User: What is the target, and where does the binder sit?

Advisor: The target is a polymerase beta nucleotidyltransferase domain-containing protein from Nitrospiraceae, possibly just one domain of it. The binder, an antibody Fv, covers a site formed by helices and a largely hydrophobic loop.

User: Here is the target sequence: MGIARMQTNQVVGQNVLSLVEQKVRELARTILASESYVKIFVFGSQATGRSVTRSDIDLGIDVGHPIAPEDLAAIREALDGLPILQRVDVVDFSSVDETFKAVALQKIKNVYERQAA

Here is the starting binder: VH: QVQLQESGPGLVKPSQTLSLTCSFSGFSLTTEGLGVGWIRQPSGKGLEWLAHIYWDDKKRYNPSLKSRLTISKDTSKNQVSLKITSVTAADTAVYFCAHLSRRYSYFGYWGQGTLVTVSS VL: DIQMTQSTSSLSASVGDRVTITCRASQSIWNVLNWYQQKPGKAVKLLIYYTNNLQSGVPSRFSGSGSGTDYTLTISSLQQEDFATYFCQQTFTRPWTFGQGTKLEIK

The predicted pose of the binder on its target:
Amino acid sequence: MGIARMQTNQVVGQNVLSLVEQKVRELARTILASESYVKIFVFGSQATGRSVTRSDIDLGIDVGHPIAPEDLAAIREALDGLPILQRVDVVDFSSVDETFKAVALQKIKNVYERQAA
Amino acid sequence: QVQLQESGPGLVKPSQTLSLTCSFSGFSLTTEGLGVGWIRQPSGKGLEWLAHIYWDDKKRYNPSLKSRLTISKDTSKNQVSLKITSVTAADTAVYFCAHLSRRYSYFGYWGQGTLVTVSS
Amino acid sequence: DIQMTQSTSSLSASVGDRVTITCRASQSIWNVLNWYQQKPGKAVKLLIYYTNNLQSGVPSRFSGSGSGTDYTLTISSLQQEDFATYFCQQTFTRPWTFGQGTKLEIK
């Protein structure tokens, strides 16, 4: 028996994750096209699938160096435009301290990866 | 029963500021996931998204008009306002406000529209 | 910006006909596509959101389908009240954009 508030359609639950992943892949090929190394992943407690109406999605991006501020702003704007209730919080993993990385990287879900030749 | 109604000046002179108000009932901007948007339609032409505002006061503007647009809400009055500065004849259109759902991002219910003519 | 193209600006049909209206996006929009109906002098009415979800109060003869860049609105048995202009809209990427409309006329 479905929960009326969550909509009972399988496509709805998959839609949130699928839309984030599809936008991320688009952004990797556009805004980050010039980067030879790109790794994008979901991390934190949201990676375990815990959800309430206001759950955030933590998205990590690593391009091997700090992302240009204008590129990071454009990435955040594009993700903010997704037709979902959840916020997508973007973290540049080249710009955080090692303590944060050690905790955050304990459990991740990879979304996109591109490696330098 | 969701209802929205636009009110505006009808006639505005070039270079002036156009002020529009959307009054609505049947929903509230205290509700997470809801918003109000503005869309316009020049005579015999298509629809153009202008701006929208969400329950949490986040605002989004069409970049083609961004420097000229200001959207705001008064949650206690169930009203949303749009201002367009420096109007020209190109701003002559029917202006609609609409209930917005952030989930799936659609305009669920629309007002009947108000015609604004920019003429000297 | 994502352009939405409705290749047919005007379509003639008779009551009882099956009618299909098409909408093409200039790039993939991942099913984030809405359909609206507009009649002269009336408020615009949402028919379908997210490709194939029927809005409350909309008759079941309306349906939507599509993926990627190509989307359709179908009216399975046209009724007198269905003569109107139909717009598609993408909301995957801002600015949100509409197709130019398809006017459905009585034959």

How should I read the comparisons?

Advisor: All structures and binding effects here are computed, and none is measured. Each variant is built on the incumbent, the best design so far, and compared with it. Numbering is sequential along each chain, not by an antibody scheme.

User: Heavy-chain Tyr104, in CDR-H3, makes a backbone-to-backbone hydrogen bond with target Pro83. What would you expect from Tyr104Ile?

Advisor: Expect weaker binding, likely, so the starting design stays. The variant has no reliable pose. A backbone bond does not require tyrosine, so the contacts leave the loss unexplained, though the ring may help shape the loop.

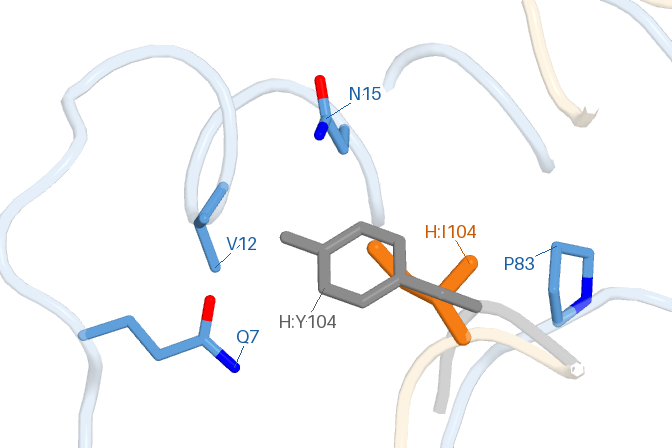
Heavy-chain Tyr104Ile is overlaid on the incumbent's pose, with the old side chain gray, the new one orange, and target residues including Asn15 and Pro83 blue. In every panel, a dashed line is a polar contact in that particular model; only those that persist from model to model count as bonds in the text.

User: Heavy-chain Gly33, in CDR-H1, grazes target Leu85. Is Gly33Gln predicted to improve on the incumbent?

Advisor: No, it is a large predicted step backward and is dropped. The complex cannot be modelled with confidence. Glutamine may need room that is unavailable, or the loop may rely on glycine's backbone freedom.

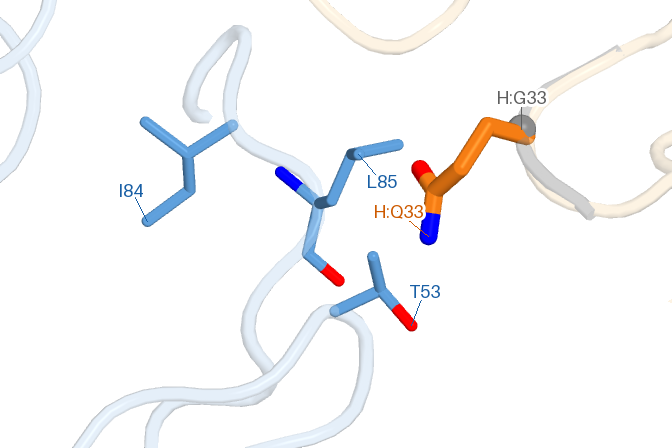
Heavy-chain Gly33Gln is overlaid on the incumbent's pose near target Thr53, Ile84 and Leu85.

User: Light-chain Thr93, in CDR-L3, hydrogen-bonds to target Lys23. Does Thr93Phe bind more tightly than the incumbent?

Advisor: No; predicted binding is much weaker, and the variant is set aside. Its placement is uncertain, but phenylalanine has no hydroxyl to accept a bond from lysine, and a bulky nonpolar ring probably suits this charged patch poorly.

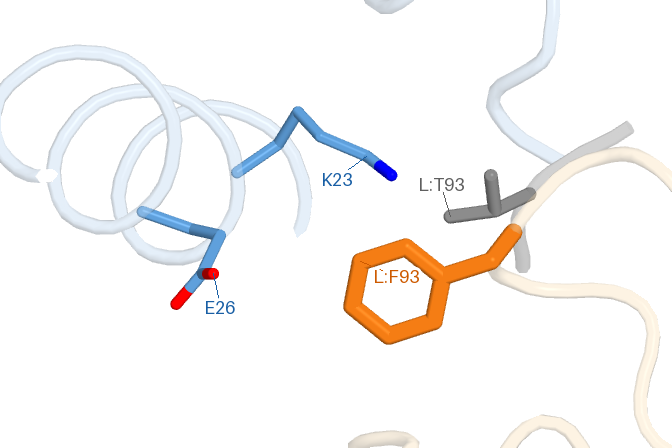
Light-chain Thr93Phe is shown with target Lys23 and Glu26.

User: What would you expect if that same threonine, bonded to target Lys23, underwent the light-chain replacement Thr93Asn?

Advisor: Expect stronger binding, probably, which makes this variant the incumbent. Asn93 keeps the hydrogen bond to target Lys23 and adds one to Glu26. An amide accepts through its oxygen and donates through its nitrogen, which plausibly lets it bridge these oppositely charged neighbours.

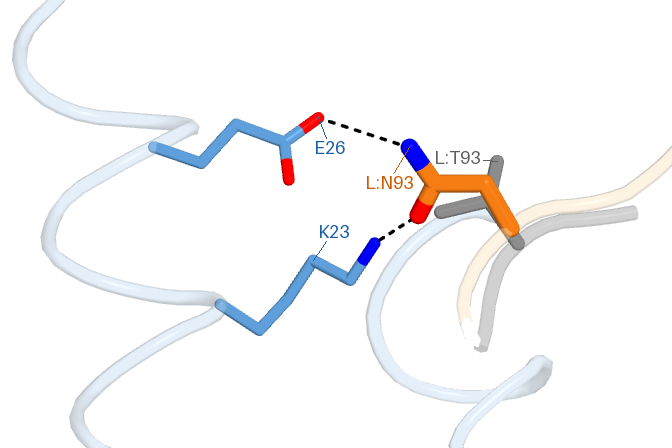
Light-chain Thr93Asn is shown with target Lys23 and Glu26.

User: Light-chain Thr91, in CDR-L3, has only glancing contact with target Gly81 and Pro83. Is Thr91Met an improvement?

Advisor: No, the prediction is a large step backward, so threonine stays. No dependable pose emerges. The longer methionine may disturb the antibody's own loop packing, though the sparse contacts do not establish a cause.

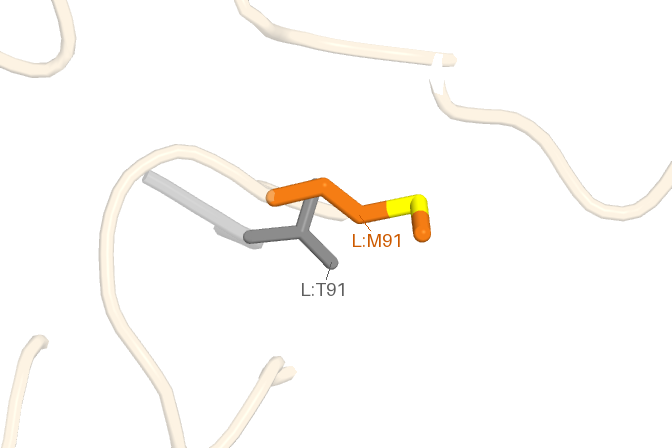
Light-chain Thr91Met is shown with no target residue near enough to draw.

User: Heavy-chain Arg102, in CDR-H3, hydrogen-bonds to the backbone of target Asp80 and Ile84 and rests against Leu85. Does Arg102Lys bind more tightly?

Advisor: Yes, it is predicted to bind much more tightly, and the replacement joins light-chain Asn93 in the incumbent. Lys102 gives up the Leu85 contact but keeps the backbone bonds and adds one to target Leu82. Its compact ammonium group probably fits among the loop's carbonyl oxygens better than arginine's broad, flat guanidinium.

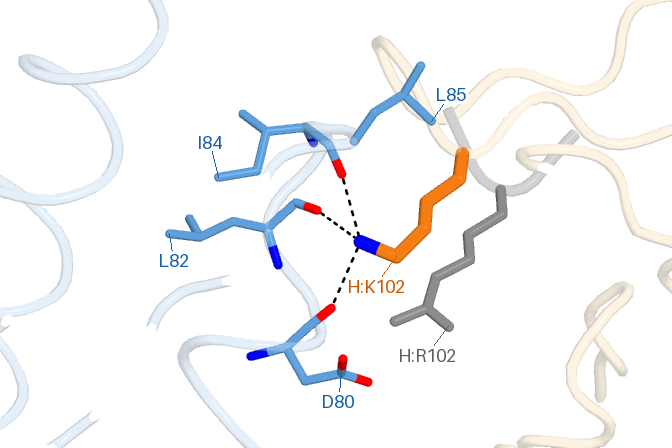
Heavy-chain Arg102Lys is shown with target Asp80, Leu82, Ile84 and Leu85.

User: Light-chain Asn93 hydrogen-bonds to target Lys23 and Glu26. What would you expect from Asn93Gly?

Advisor: Expect much weaker binding, so asparagine is retained. Glycine makes only faint contact with target Lys23, and the hydrogen bonds vanish. Together with the phenylalanine result, this suggests that the position depends on well-placed polar groups.

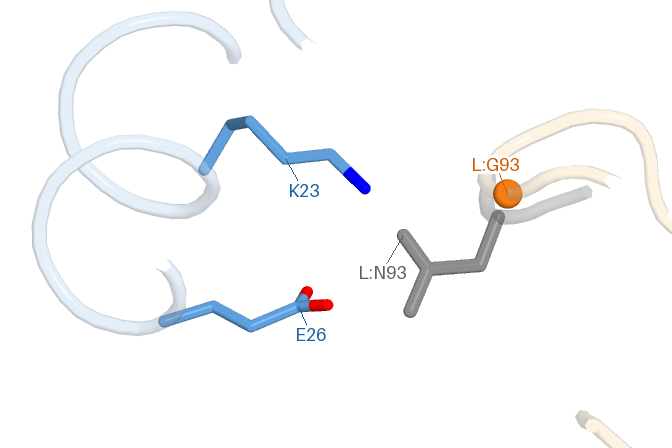
Light-chain Asn93Gly is shown with target Lys23 and Glu26.

User: Light-chain Val32, in CDR-L1, sits against target Pro83. Is Val32Ile predicted to be an improvement?

Advisor: No, it is a predicted step backward, and valine stays. Isoleucine reaches target Leu19 as well as Pro83, but light-chain Phe92 loses its own contact with Leu19. The extra carbon seems to compete with a neighbour for the same hydrophobic surface.

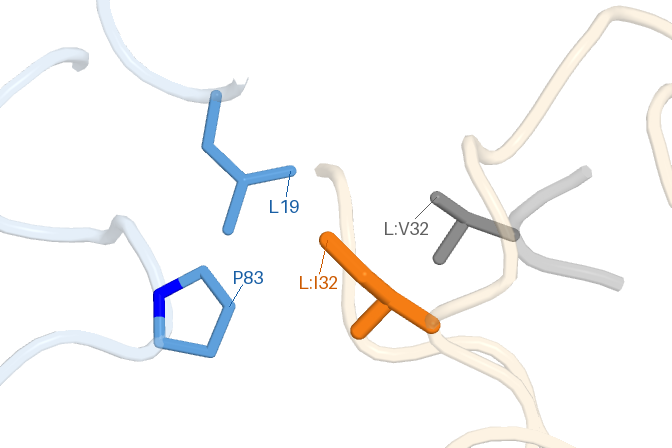
Light-chain Val32Ile is shown with target Leu19 and Pro83.

User: Light-chain Arg94, in CDR-L3, hydrogen-bonds to the backbone of target Glu77. Does Arg94Lys bind more tightly?

Advisor: No, computed binding is essentially unchanged, and the incumbent stands. Lysine forms a salt bridge with Glu77 in place of the backbone bond, apparently an even trade between polar interactions.

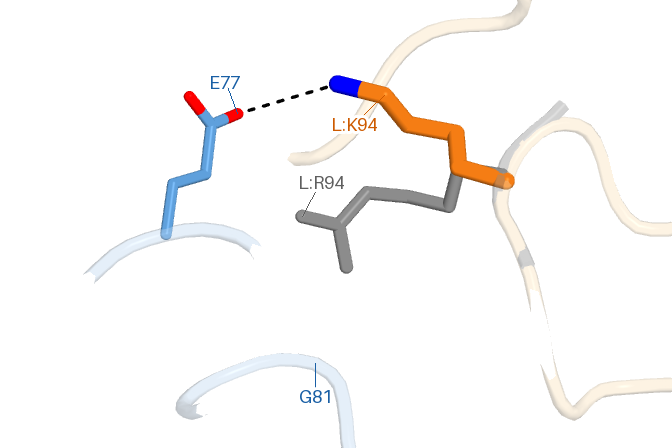
Light-chain Arg94Lys is shown with target Glu77 and Gly81.

User: Heavy-chain Arg103, in CDR-H3, lies against target Leu85. What would you expect from Arg103His?

Advisor: Expect weaker binding, likely, so arginine remains. Histidine still contacts Leu85, which leaves the difference unexplained by contacts alone. Arginine's long, flexible side chain may cover the leucine better than a short polar ring, or its charge may matter.

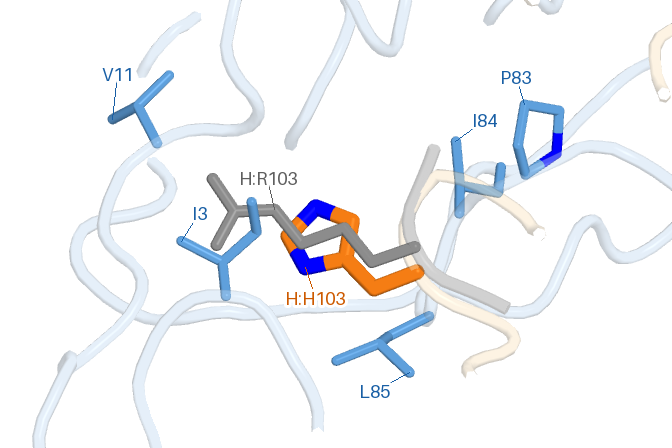
Heavy-chain Arg103His is shown with target residues including Pro83, Ile84 and Leu85.

User: Heavy-chain Tyr104 still bonds through its backbone to that of target Pro83. Is Tyr104Gly an improvement on the incumbent?

Advisor: No, it is a large predicted setback and is discarded. There is no trustworthy pose to inspect. Since isoleucine also falls short, the tyrosine side chain may supply bulk and shape that hold CDR-H3 in place, while glycine could leave it too flexible.

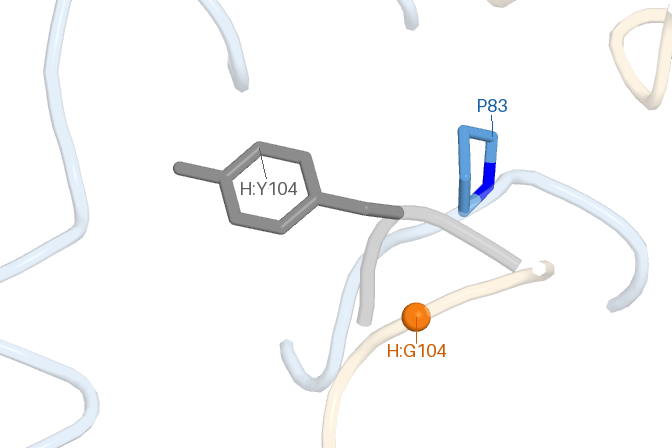
Heavy-chain Tyr104Gly is overlaid on the incumbent's pose beside target Pro83.

User: Heavy-chain Arg60, in CDR-H2, forms a salt bridge with target Asp80. Does Arg60Tyr bind more tightly?

Advisor: No, predicted binding is about the same, so arginine is kept. Tyrosine only skims target Glu77, Asp80 and Gly81, and heavy-chain Lys58 stops packing against Asp80. The lost salt bridge may be worth little, perhaps because pairing the charges costs them favourable contact with water.

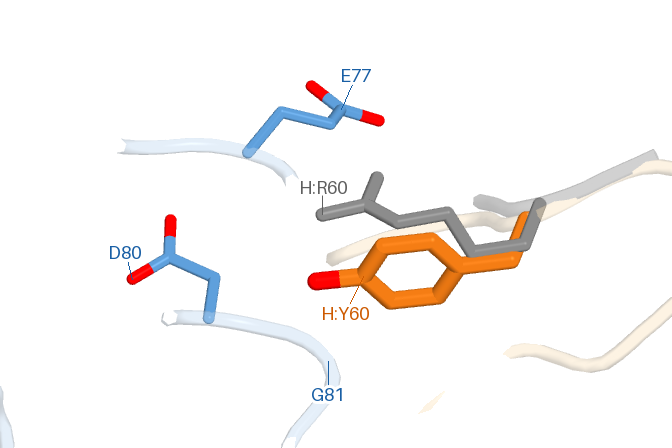
Heavy-chain Arg60Tyr is shown with target Glu77, Asp80 and Gly81.

User: Light-chain Phe92, in CDR-L3, nestles against target Leu19, Lys23 and Leu82. What would you expect from Phe92Trp?

Advisor: Expect stronger binding, probably, and the replacement is carried forward. Trp92 keeps those contacts, reaches target Gln22, hydrogen-bonds to Glu26 and bonds through its backbone to Lys23. Light-chain Tyr50 also regains a hydrogen bond to target Asn15 seen in the starting design. The larger indole, with its NH donor, likely suits a hydrophobic patch edged by an acidic residue.

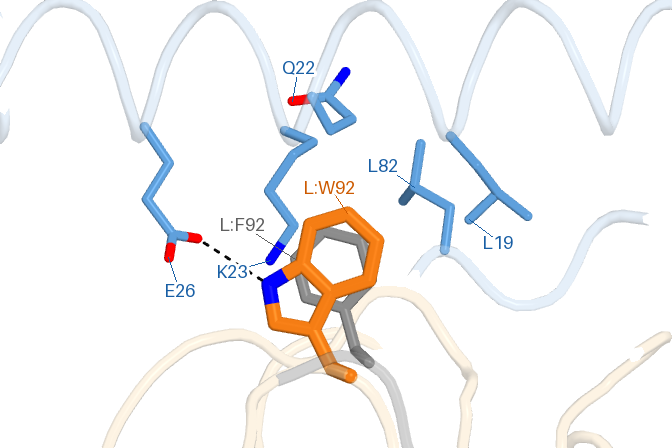
Light-chain Phe92Trp is shown with target Leu19, Gln22, Lys23, Glu26 and Leu82.

User: Light-chain Trp30, in CDR-L1, leans on target Gln22. Is Trp30Phe an improvement?

Advisor: No, the two are predicted to be roughly equal, and tryptophan stays. Phenylalanine lies against the same glutamine, suggesting that a smaller aromatic face is enough here.

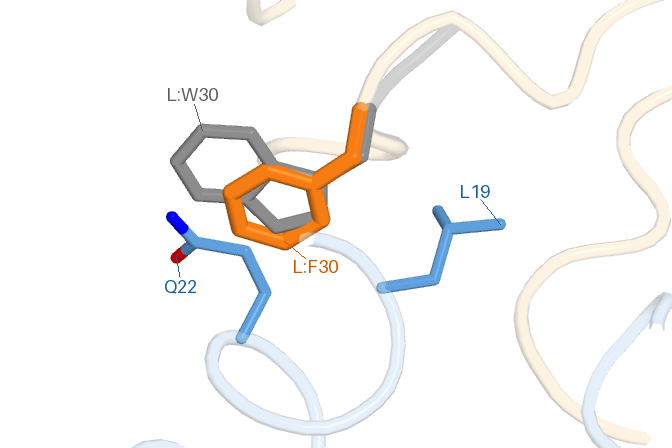
Light-chain Trp30Phe is shown with target Leu19 and Gln22.

User: Light-chain Arg94 still hydrogen-bonds to the backbone of target Glu77. Does Arg94Tyr bind more tightly than the incumbent?

Advisor: No, modelled binding is essentially unchanged, so the incumbent holds. Tyrosine merely brushes target Gly81, while heavy-chain Arg60 picks up a bond to the Glu77 backbone. That may compensate, although the similar result with lysine suggests this position is simply tolerant.

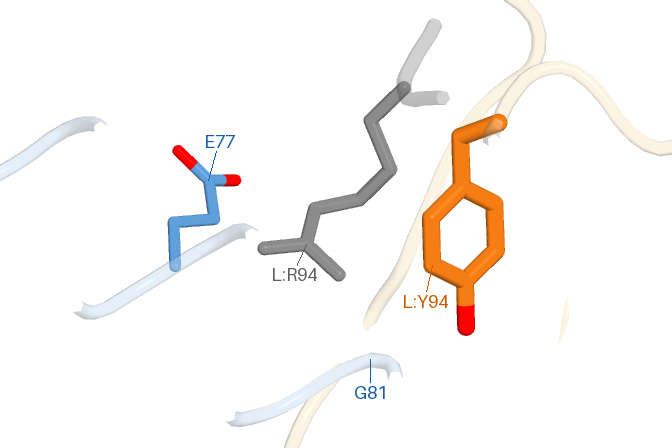
Light-chain Arg94Tyr is shown with target Glu77 and Gly81.

User: Which design is best overall?

Advisor: The one combining heavy-chain Arg102Lys with light-chain Phe92Trp and Thr93Asn. It is predicted to bind far better than the start, with a confidently modelled interface.

Its sequence is: VH: QVQLQESGPGLVKPSQTLSLTCSFSGFSLTTEGLGVGWIRQPSGKGLEWLAHIYWDDKKRYNPSLKSRLTISKDTSKNQVSLKITSVTAADTAVYFCAHLSKRYSYFGYWGQGTLVTVSS VL: DIQMTQSTSSLSASVGDRVTITCRASQSIWNVLNWYQQKPGKAVKLLIYYTNNLQSGVPSRFSGSGSGTDYTLTISSLQQEDFATYFCQQTWNRPWTFGQGTKLEIK

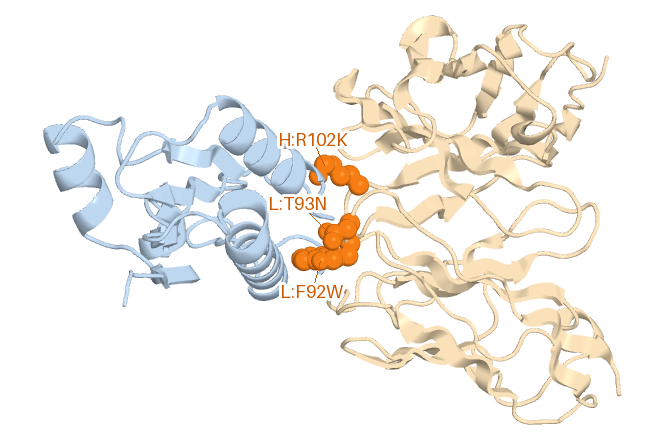
The whole final complex is shown with the target pale blue, the binder pale orange, and side chains that differ from the start as orange spheres.

User: What does this target want from a binder?

Advisor: The predictions favor a close fit at two patches. At the target stretch from Asp80 to Leu85, they favor lysine at heavy-chain 102 to bond with backbone carbonyls, supported by heavy-chain Arg103 against Leu85 and Tyr104 beside Pro83. At the target helix bearing Leu19, Lys23 and Glu26, they favor tryptophan at light-chain 92, combining packing with hydrogen bonding, and a small amide at light-chain 93.

They allow some latitude at light-chain 30, where either tested aromatic serves, and at light-chain 94 and heavy-chain 60, where each positive charge can individually give way to tyrosine. They disfavor the larger side chains tried at heavy-chain Gly33 and light-chain Val32 and Thr91, histidine at heavy-chain 103, isoleucine or glycine at heavy-chain 104, and loss of the polar side chain at light-chain 93.